The target is a rhodanese-related sulfurtransferase from Pseudomonadota.

Target sequence: MDSISRLCAWFERKSVGQWHEDRGIKIDTIDNPGWSMKADLAGTGLQDKEFPEIRVERSQHDWFVARRNDQAFEAFGGPMNLNKMIECFLAWTE

Starting minibinder sequence: QSPKARAFEQNVAFVRRFGESAPEAVELFNELLIEYISGELSEAEFRRRVEALDAREAERLNQ

In silico complex, binder last:
């Protein structure tokens, strides 16, 4: 199963019941170039799960950052790294 | 808990032990972790490389 399908499945499981505008997943382009991903953690059962900040830099365009704060998981990466950002989130939540 | 989720706990422990003394080693662990969770590195190969990295850094601390 690809990373997008797995993210969809995770979202379906966490969204059963009730939806709120300030809960969700946002994936966007950034001008570095690359991607950002934000996944709200409220109501997911992950509020107290430790996430170690991860930084990887291989080159100007091949890089990756992932972290969490009290409200959200956040990841940023180069143009080819969106799947790794998604997989990083999903693997952490399992 | 999945093997991939346990790898994040290993990363936390590694950062606590080596984060101040060996920031480059933390970067190597992070690369291995991301390759493992993305399916580019097998679990067996991930374990082998992490064990080697841990042993290397533990030896350096005991000099």
């Amino acid at each position: 199963m690809d990373s997008i399908s797995r993210l969809c499945a995770w979202f379906e499981r966490k969204s059963v019941g009730q939806w709120h505008e300030d809960r969700g997943i946002k994936i966007d382009t950034i001008d570095n170039p690359g991607w950002s991903m934000k996944a709200d953690l409220a109501g997911t059962g992950l509020q107290d799960k430790e996430f170690p900040e991860i930084r990887v830099e291989r080159s100007q365009h091949d890089w990756f950052v992932a972290r969490r704060n009290d409200q959200a998981f956040e990841a940023f990466g180069g143009p080819m790294n969106l799947n790794k950002m998604i997989e990083c989130f999903l693997a952490w939540t399992e | 808990q999945s093997p991939k989720a346990r790898a994040f706990e290993q990363n936390v422990a590694f950062v606590r032990r080596f984060g101040e003394s060996a920031p480059e080693a933390v970067e190597l662990f992070n690369e291995l972790l991301i390759e493992y969770i993305s399916g580019e590195l097998s679990e067996a190969e991930f374990r082998r490389r992490v064990e080697a990295l841990d042993a290397r850094e533990a030896e350096r601390l005991n000099q």

All structures and binding effects described here are computed predictions, and none has been measured.

## Design 1: I34->D

What does I34->D, in the binder's second helix, do to the starting design?

Prediction: It scores far below the start, which remains the current lead. The isoleucine lies against the target's I54, F64 and K84, whereas the aspartate version cannot be placed reliably on the target. Burying a negative charge on this largely nonpolar patch is probably costly.

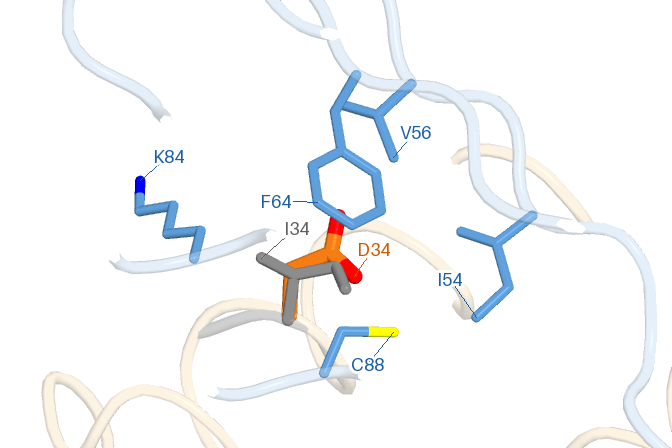
I34->D overlaid on the earlier design's pose, with the old side chain in gray, the new one in orange and target residues I54, V56, F64, K84 and C88 in blue. These views use one predicted model apiece and draw its polar contacts as dashes; the description keeps to bonds found in a majority of the models.

## Design 2: V12->F

How does the binder fare with V12->F in its first helix?

Prediction: By the model, it is much less likely to bind, and the start stays in front. The valine rests against the target's loop residues E50 and P52. With phenylalanine, no dependable binding arrangement emerges, which suggests that this spot has too little room for a ring.

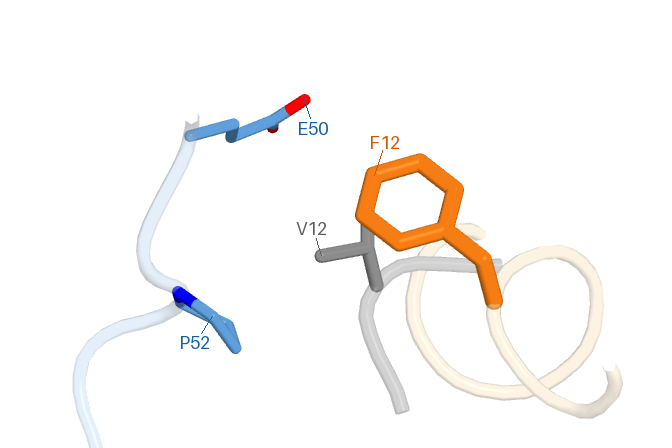
V12->F superimposed on the earlier design's pose, beside target residues E50 and P52.

## Design 3: F8->W

What follows from F8->W, which enlarges an aromatic side chain in the first helix?

Prediction: The design scores below the current lead and is set aside. The phenylalanine meets the target's F51, I54, C88, A91 and W92, and tryptophan keeps all but A91. Elsewhere, binder V15 reaches target P52, binder V12 leaves target E50, and binder K4 nears the similarly charged target R6. The larger ring may nudge the helix out of its seat.

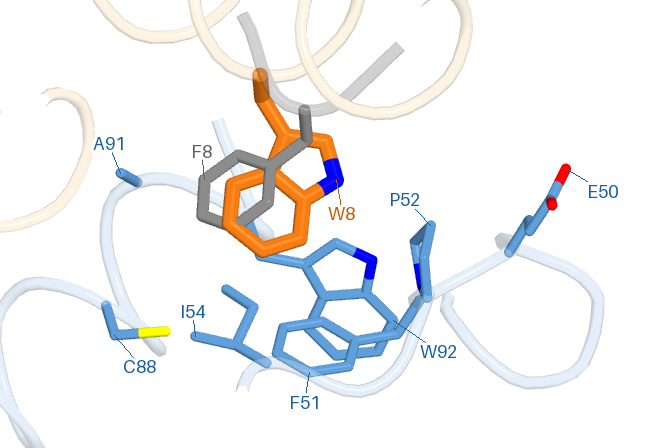
F8->W among target residues including F51, I54, C88, A91 and W92.

## Design 4: I34->L

Does I34->L, an exchange between isomers, make a difference?

Prediction: This design scores above the start and becomes the current lead. Leucine keeps the contacts with the target's I54 and F64 and touches V56 in place of K84, while binder F8 loses touch with target I54. Branching farther from the backbone may fit these nonpolar strand residues better, and leucine generally suits a helix more than isoleucine does.

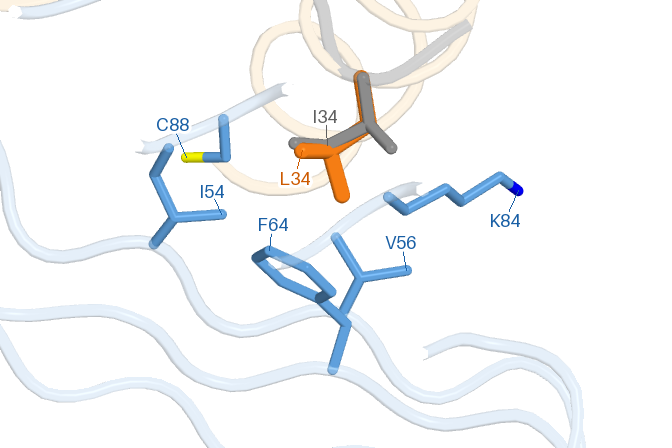
I34->L with target residues I54, V56, F64, K84 and C88.

## Design 5: N30->Y

With L34 carried forward, what is the effect of N30->Y in the binder's second helix?

Prediction: Binding becomes much less likely, by the model, so N30 stays. The asparagine sits against the target's I54. Tyrosine also reaches target E53 and R55 and forms a hydrogen bond to the E53 backbone. These added contacts do not explain the drop, though accommodating the bulky ring may carry a cost.

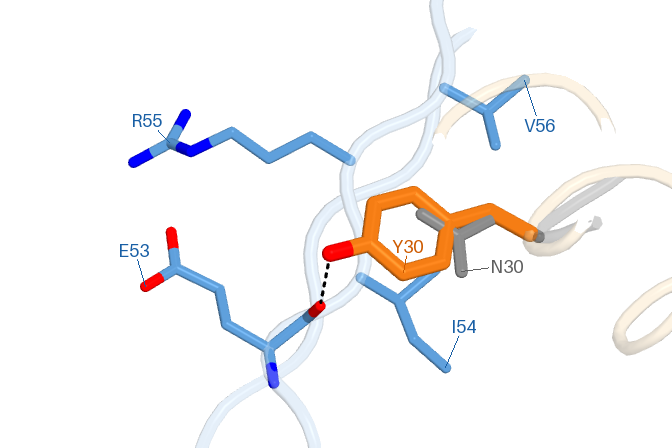
N30->Y alongside target residues E53, I54, R55 and V56.

## Design 6: F8->V

What happens when F8->V puts a small branched side chain in the first helix?

Prediction: It scores above the current lead and takes its place. In the previous lead, phenylalanine touches the target's F51, P52, C88, A91 and W92; valine retains only A91 and W92. Binder S2 gains a hydrogen bond to target E94, and binder K4 trades target A91 for a salt bridge with E87, although it also approaches the positive R6. Binder N11 and L34 ease away from target P52 and I54, respectively. A smaller side chain plausibly lets the start of the helix settle against polar partners.

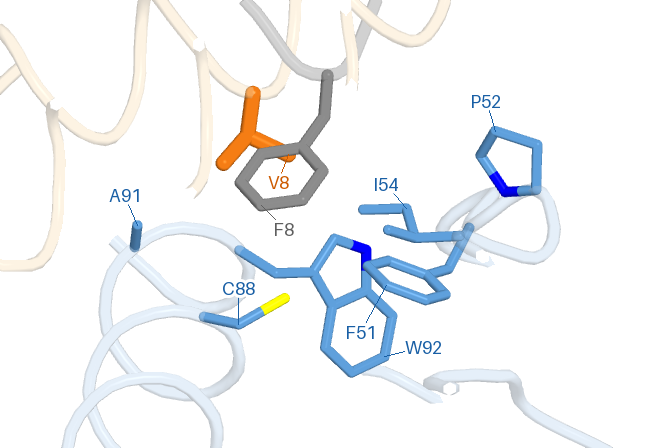
F8->V with target residues F51, P52, I54, C88, A91 and W92.

## Design 7: L34->I

Now that the binder carries V8, how does L34->I compare?

Prediction: Restoring isoleucine scores far below the current lead, so leucine is kept. Here leucine contacts the target's V56 and F64, while isoleucine contacts I54, F64 and K84. Leucine is thus preferred with either residue at binder position 8, possibly because it reaches target V56 in both settings.

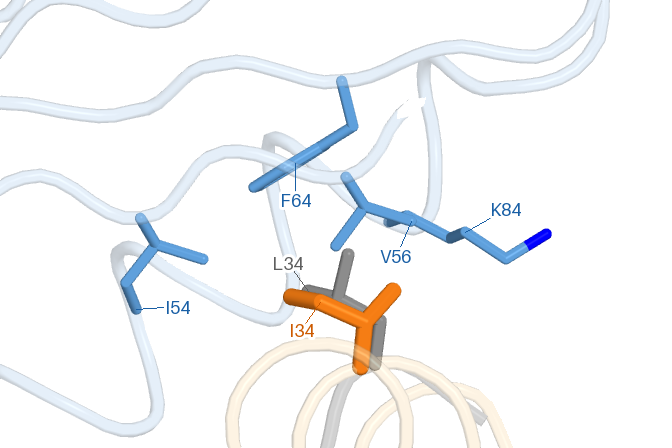
L34->I facing target residues I54, V56, F64 and K84.

## Design 8: N11->I

How does the model respond to N11->I, a polar-to-nonpolar replacement in the first helix?

Prediction: It rates the design less likely to bind, and N11 is retained. The asparagine only grazes the target's P52 and I54, and isoleucine merely brushes P52. Such faint contacts say little about the decline, but the added nonpolar surface appears to find nothing substantial to cover.

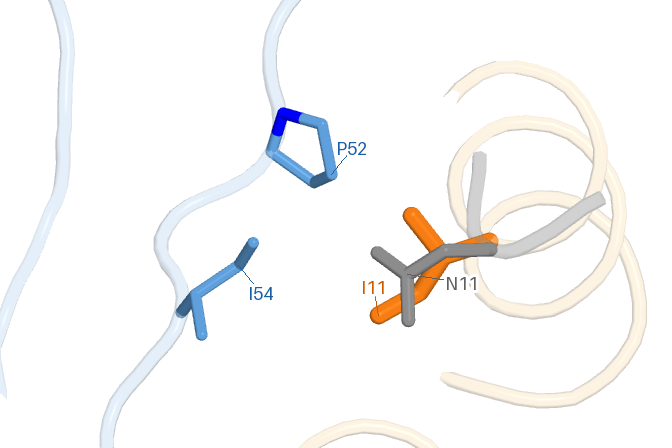
N11->I near target residues P52 and I54.

## Design 9: S2->V

What comes of S2->V, in the loop at the binder's N-terminus?

Prediction: The design scores about level with the current lead, which keeps its serine. That serine forms a hydrogen bond to the target's E94, while valine has no lasting contact with the target. The bond therefore seems dispensable, at least when valine fills the position.

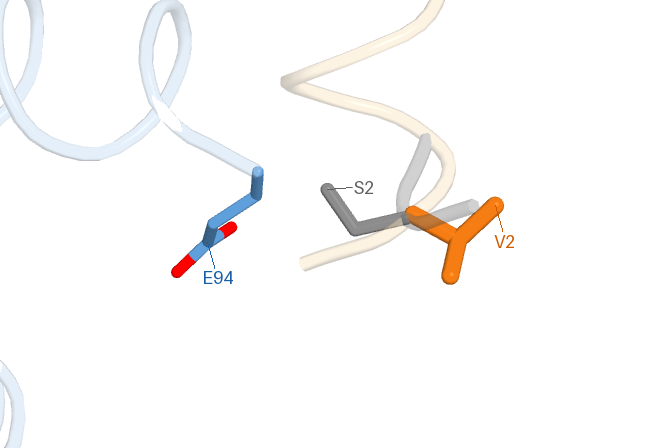
S2->V beside target residue E94.

## Design 10: A5->I

Where does A5->I, early in the first helix, leave the binder?

Prediction: It scores far below the current lead, and the replacement is dropped. Alanine nestles against the target's E94, but with isoleucine the model finds no trustworthy placement for the binder. A likely reading is that the helix runs too close to the target here for a large side chain.

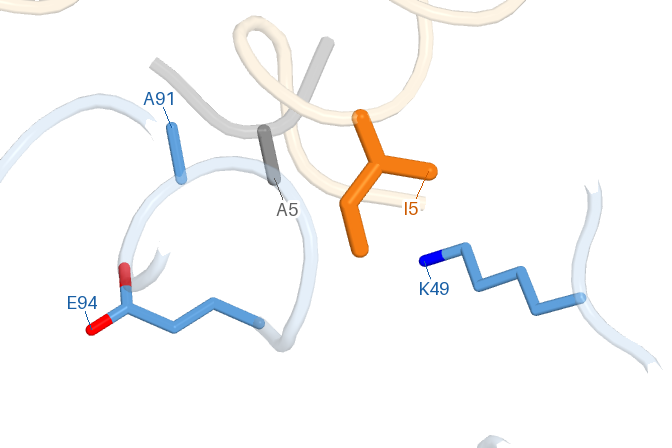
A5->I with target residues K49, A91 and E94.

## Design 11: S2->G

What if S2->G removes the side chain at binder position 2?

Prediction: The design is much less likely to bind, by the model, and S2 stays. Glycine loses the hydrogen bond to target E94. Binder K4 and V8 gain contacts with target A91 and F51, respectively, binder N30 hydrogen-bonds to the backbone of target R55, and binder V15 leaves target P52. Since valine gives up the same E94 bond without penalty, glycine's flexibility is a more plausible cause than the missing bond.

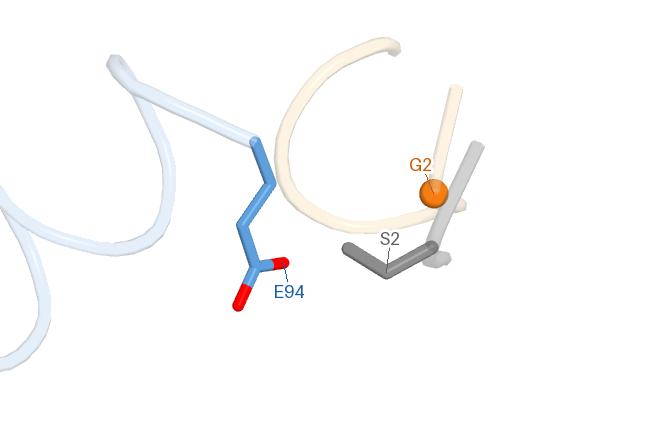
S2->G next to target residue E94.

## Design 12: L33->Y

How does L33->Y, in the second helix, affect the design?

Prediction: It scores below the current lead and is not carried forward. Leucine only skims the target's I54, whereas tyrosine leans on it. Binder E27 gains a contact with target V56 and a hydrogen bond to the E57 backbone. However, binder L34 shifts from target V56 to I54, and binder A5 parts from target E94. These losses may outweigh the gains.

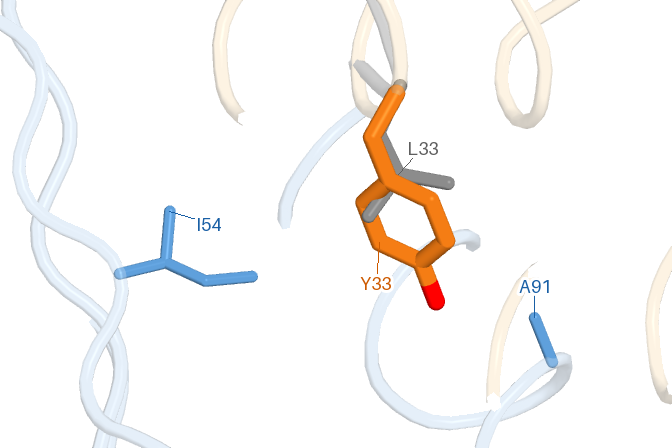
L33->Y with target residues I54 and A91.

## Design 13: A5->W

What does the model make of A5->W in the first helix?

Prediction: Binding is judged much less likely, so the alanine remains. Tryptophan keeps alanine's contact with the target's E94, hydrogen-bonds to its backbone and extends to K49 and W92. Farther along the helix, binder V12 loses target E50 and binder V15 loses target P52. As with isoleucine, bulk is the probable trouble, here perhaps levering the helix off the target's loop.

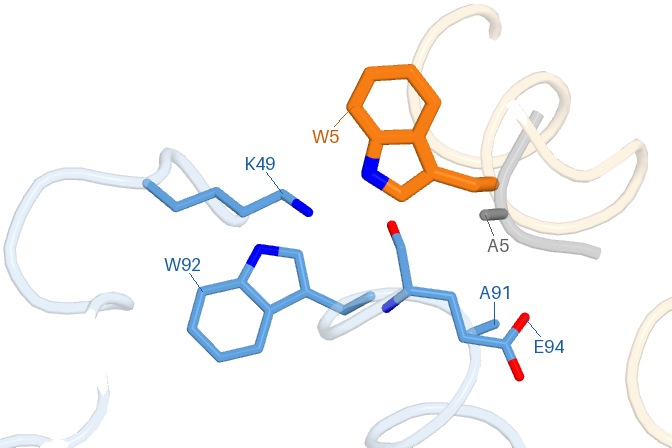
A5->W among target residues K49, A91, W92 and E94.

## Design 14: N30->F

What is the result of N30->F, which gives the second helix a ring without tyrosine's hydroxyl?

Prediction: This design scores far below the current lead, leaving N30 in place. Phenylalanine preserves the contact with the target's I54 and adds V56, so again the contacts alone do not account for the fall. Together, the two aromatic replacements suggest a preference for a small, polar side chain here.

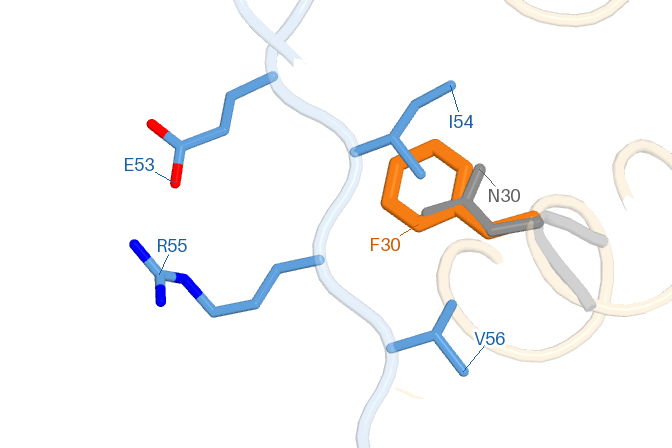
N30->F alongside target residues E53, I54, R55 and V56.

## Design 15: L33->P

How does the binder score with L33->P in its second helix?

Prediction: Far below the current lead, which is unchanged. The leucine makes only glancing contact with the target's I54, yet with proline the binder's position becomes uncertain. Proline lacks the backbone NH needed for helical hydrogen bonding, so it probably distorts the helix that presents the binder's N30 and L34.

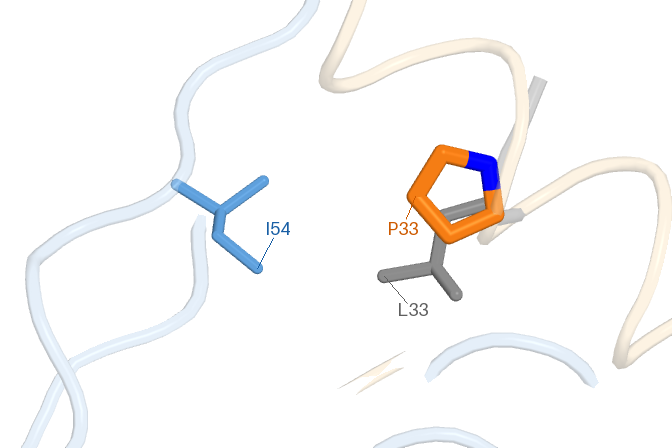
L33->P near target residue I54.

## Design 16: E35->D

What changes when E35->D shortens an acidic side chain in the second helix?

Prediction: By the model, the design is more likely to bind, and it becomes the current lead. Both glutamate and aspartate form a salt bridge with the target's R58. With aspartate, the backbone of binder E31 also accepts a hydrogen bond from R58. The shorter side chain may hold the arginine nearer the helix, where it can make both interactions.

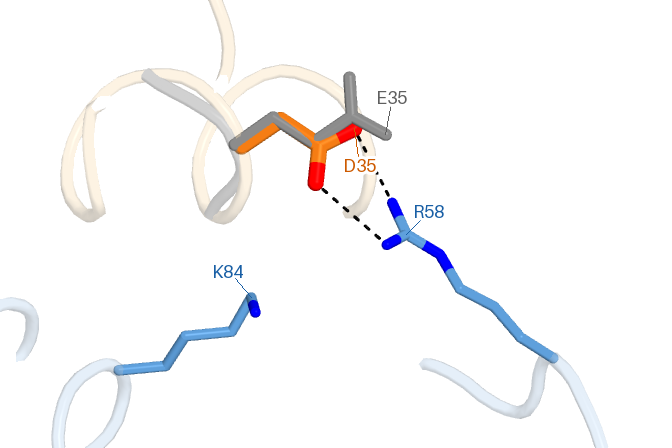
E35->D with target residues R58 and K84.

## What the predictions favor

Design 16 is the best of the series. It combines F8->V, I34->L and E35->D, scores far above the start and has a confidently predicted interface.

Final sequence: QSPKARAVEQNVAFVRRFGESAPEAVELFNELLLDYISGELSEAEFRRRVEALDAREAERLNQ

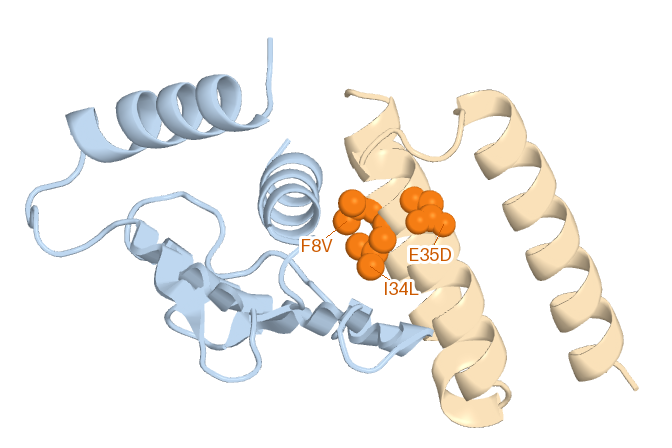
The whole final complex, with the target in pale blue, the binder in pale orange and the side chains that differ from the start as orange spheres.

On the binder's second helix, the predictions favor leucine at 34 against the target's V56, F64 and K84, aspartate at 35 paired with target R58, and a compact asparagine at 30 beside target I54. Binder I37 also contacts target E87 and C88, and binder S38 and E40 engage target K84, though no replacement tests these positions.

On the first helix, small side chains are preferred: alanine at 5 by target E94, valine at 8 on target A91 and W92, and valine at 12 on target E50 and P52. Untested salt bridges flank them, from binder K4 to target E87 and from binder R16 to target E50.

In the binder, the model disfavors bulk at 5, aromatic rings at 8, 12, 30 and 33, isoleucine at 11 or 34, aspartate at 34, glycine at 2 and proline at 33. Overall, it favors modest, well-fitting side chains on a steady backbone over large ones that touch more of the target.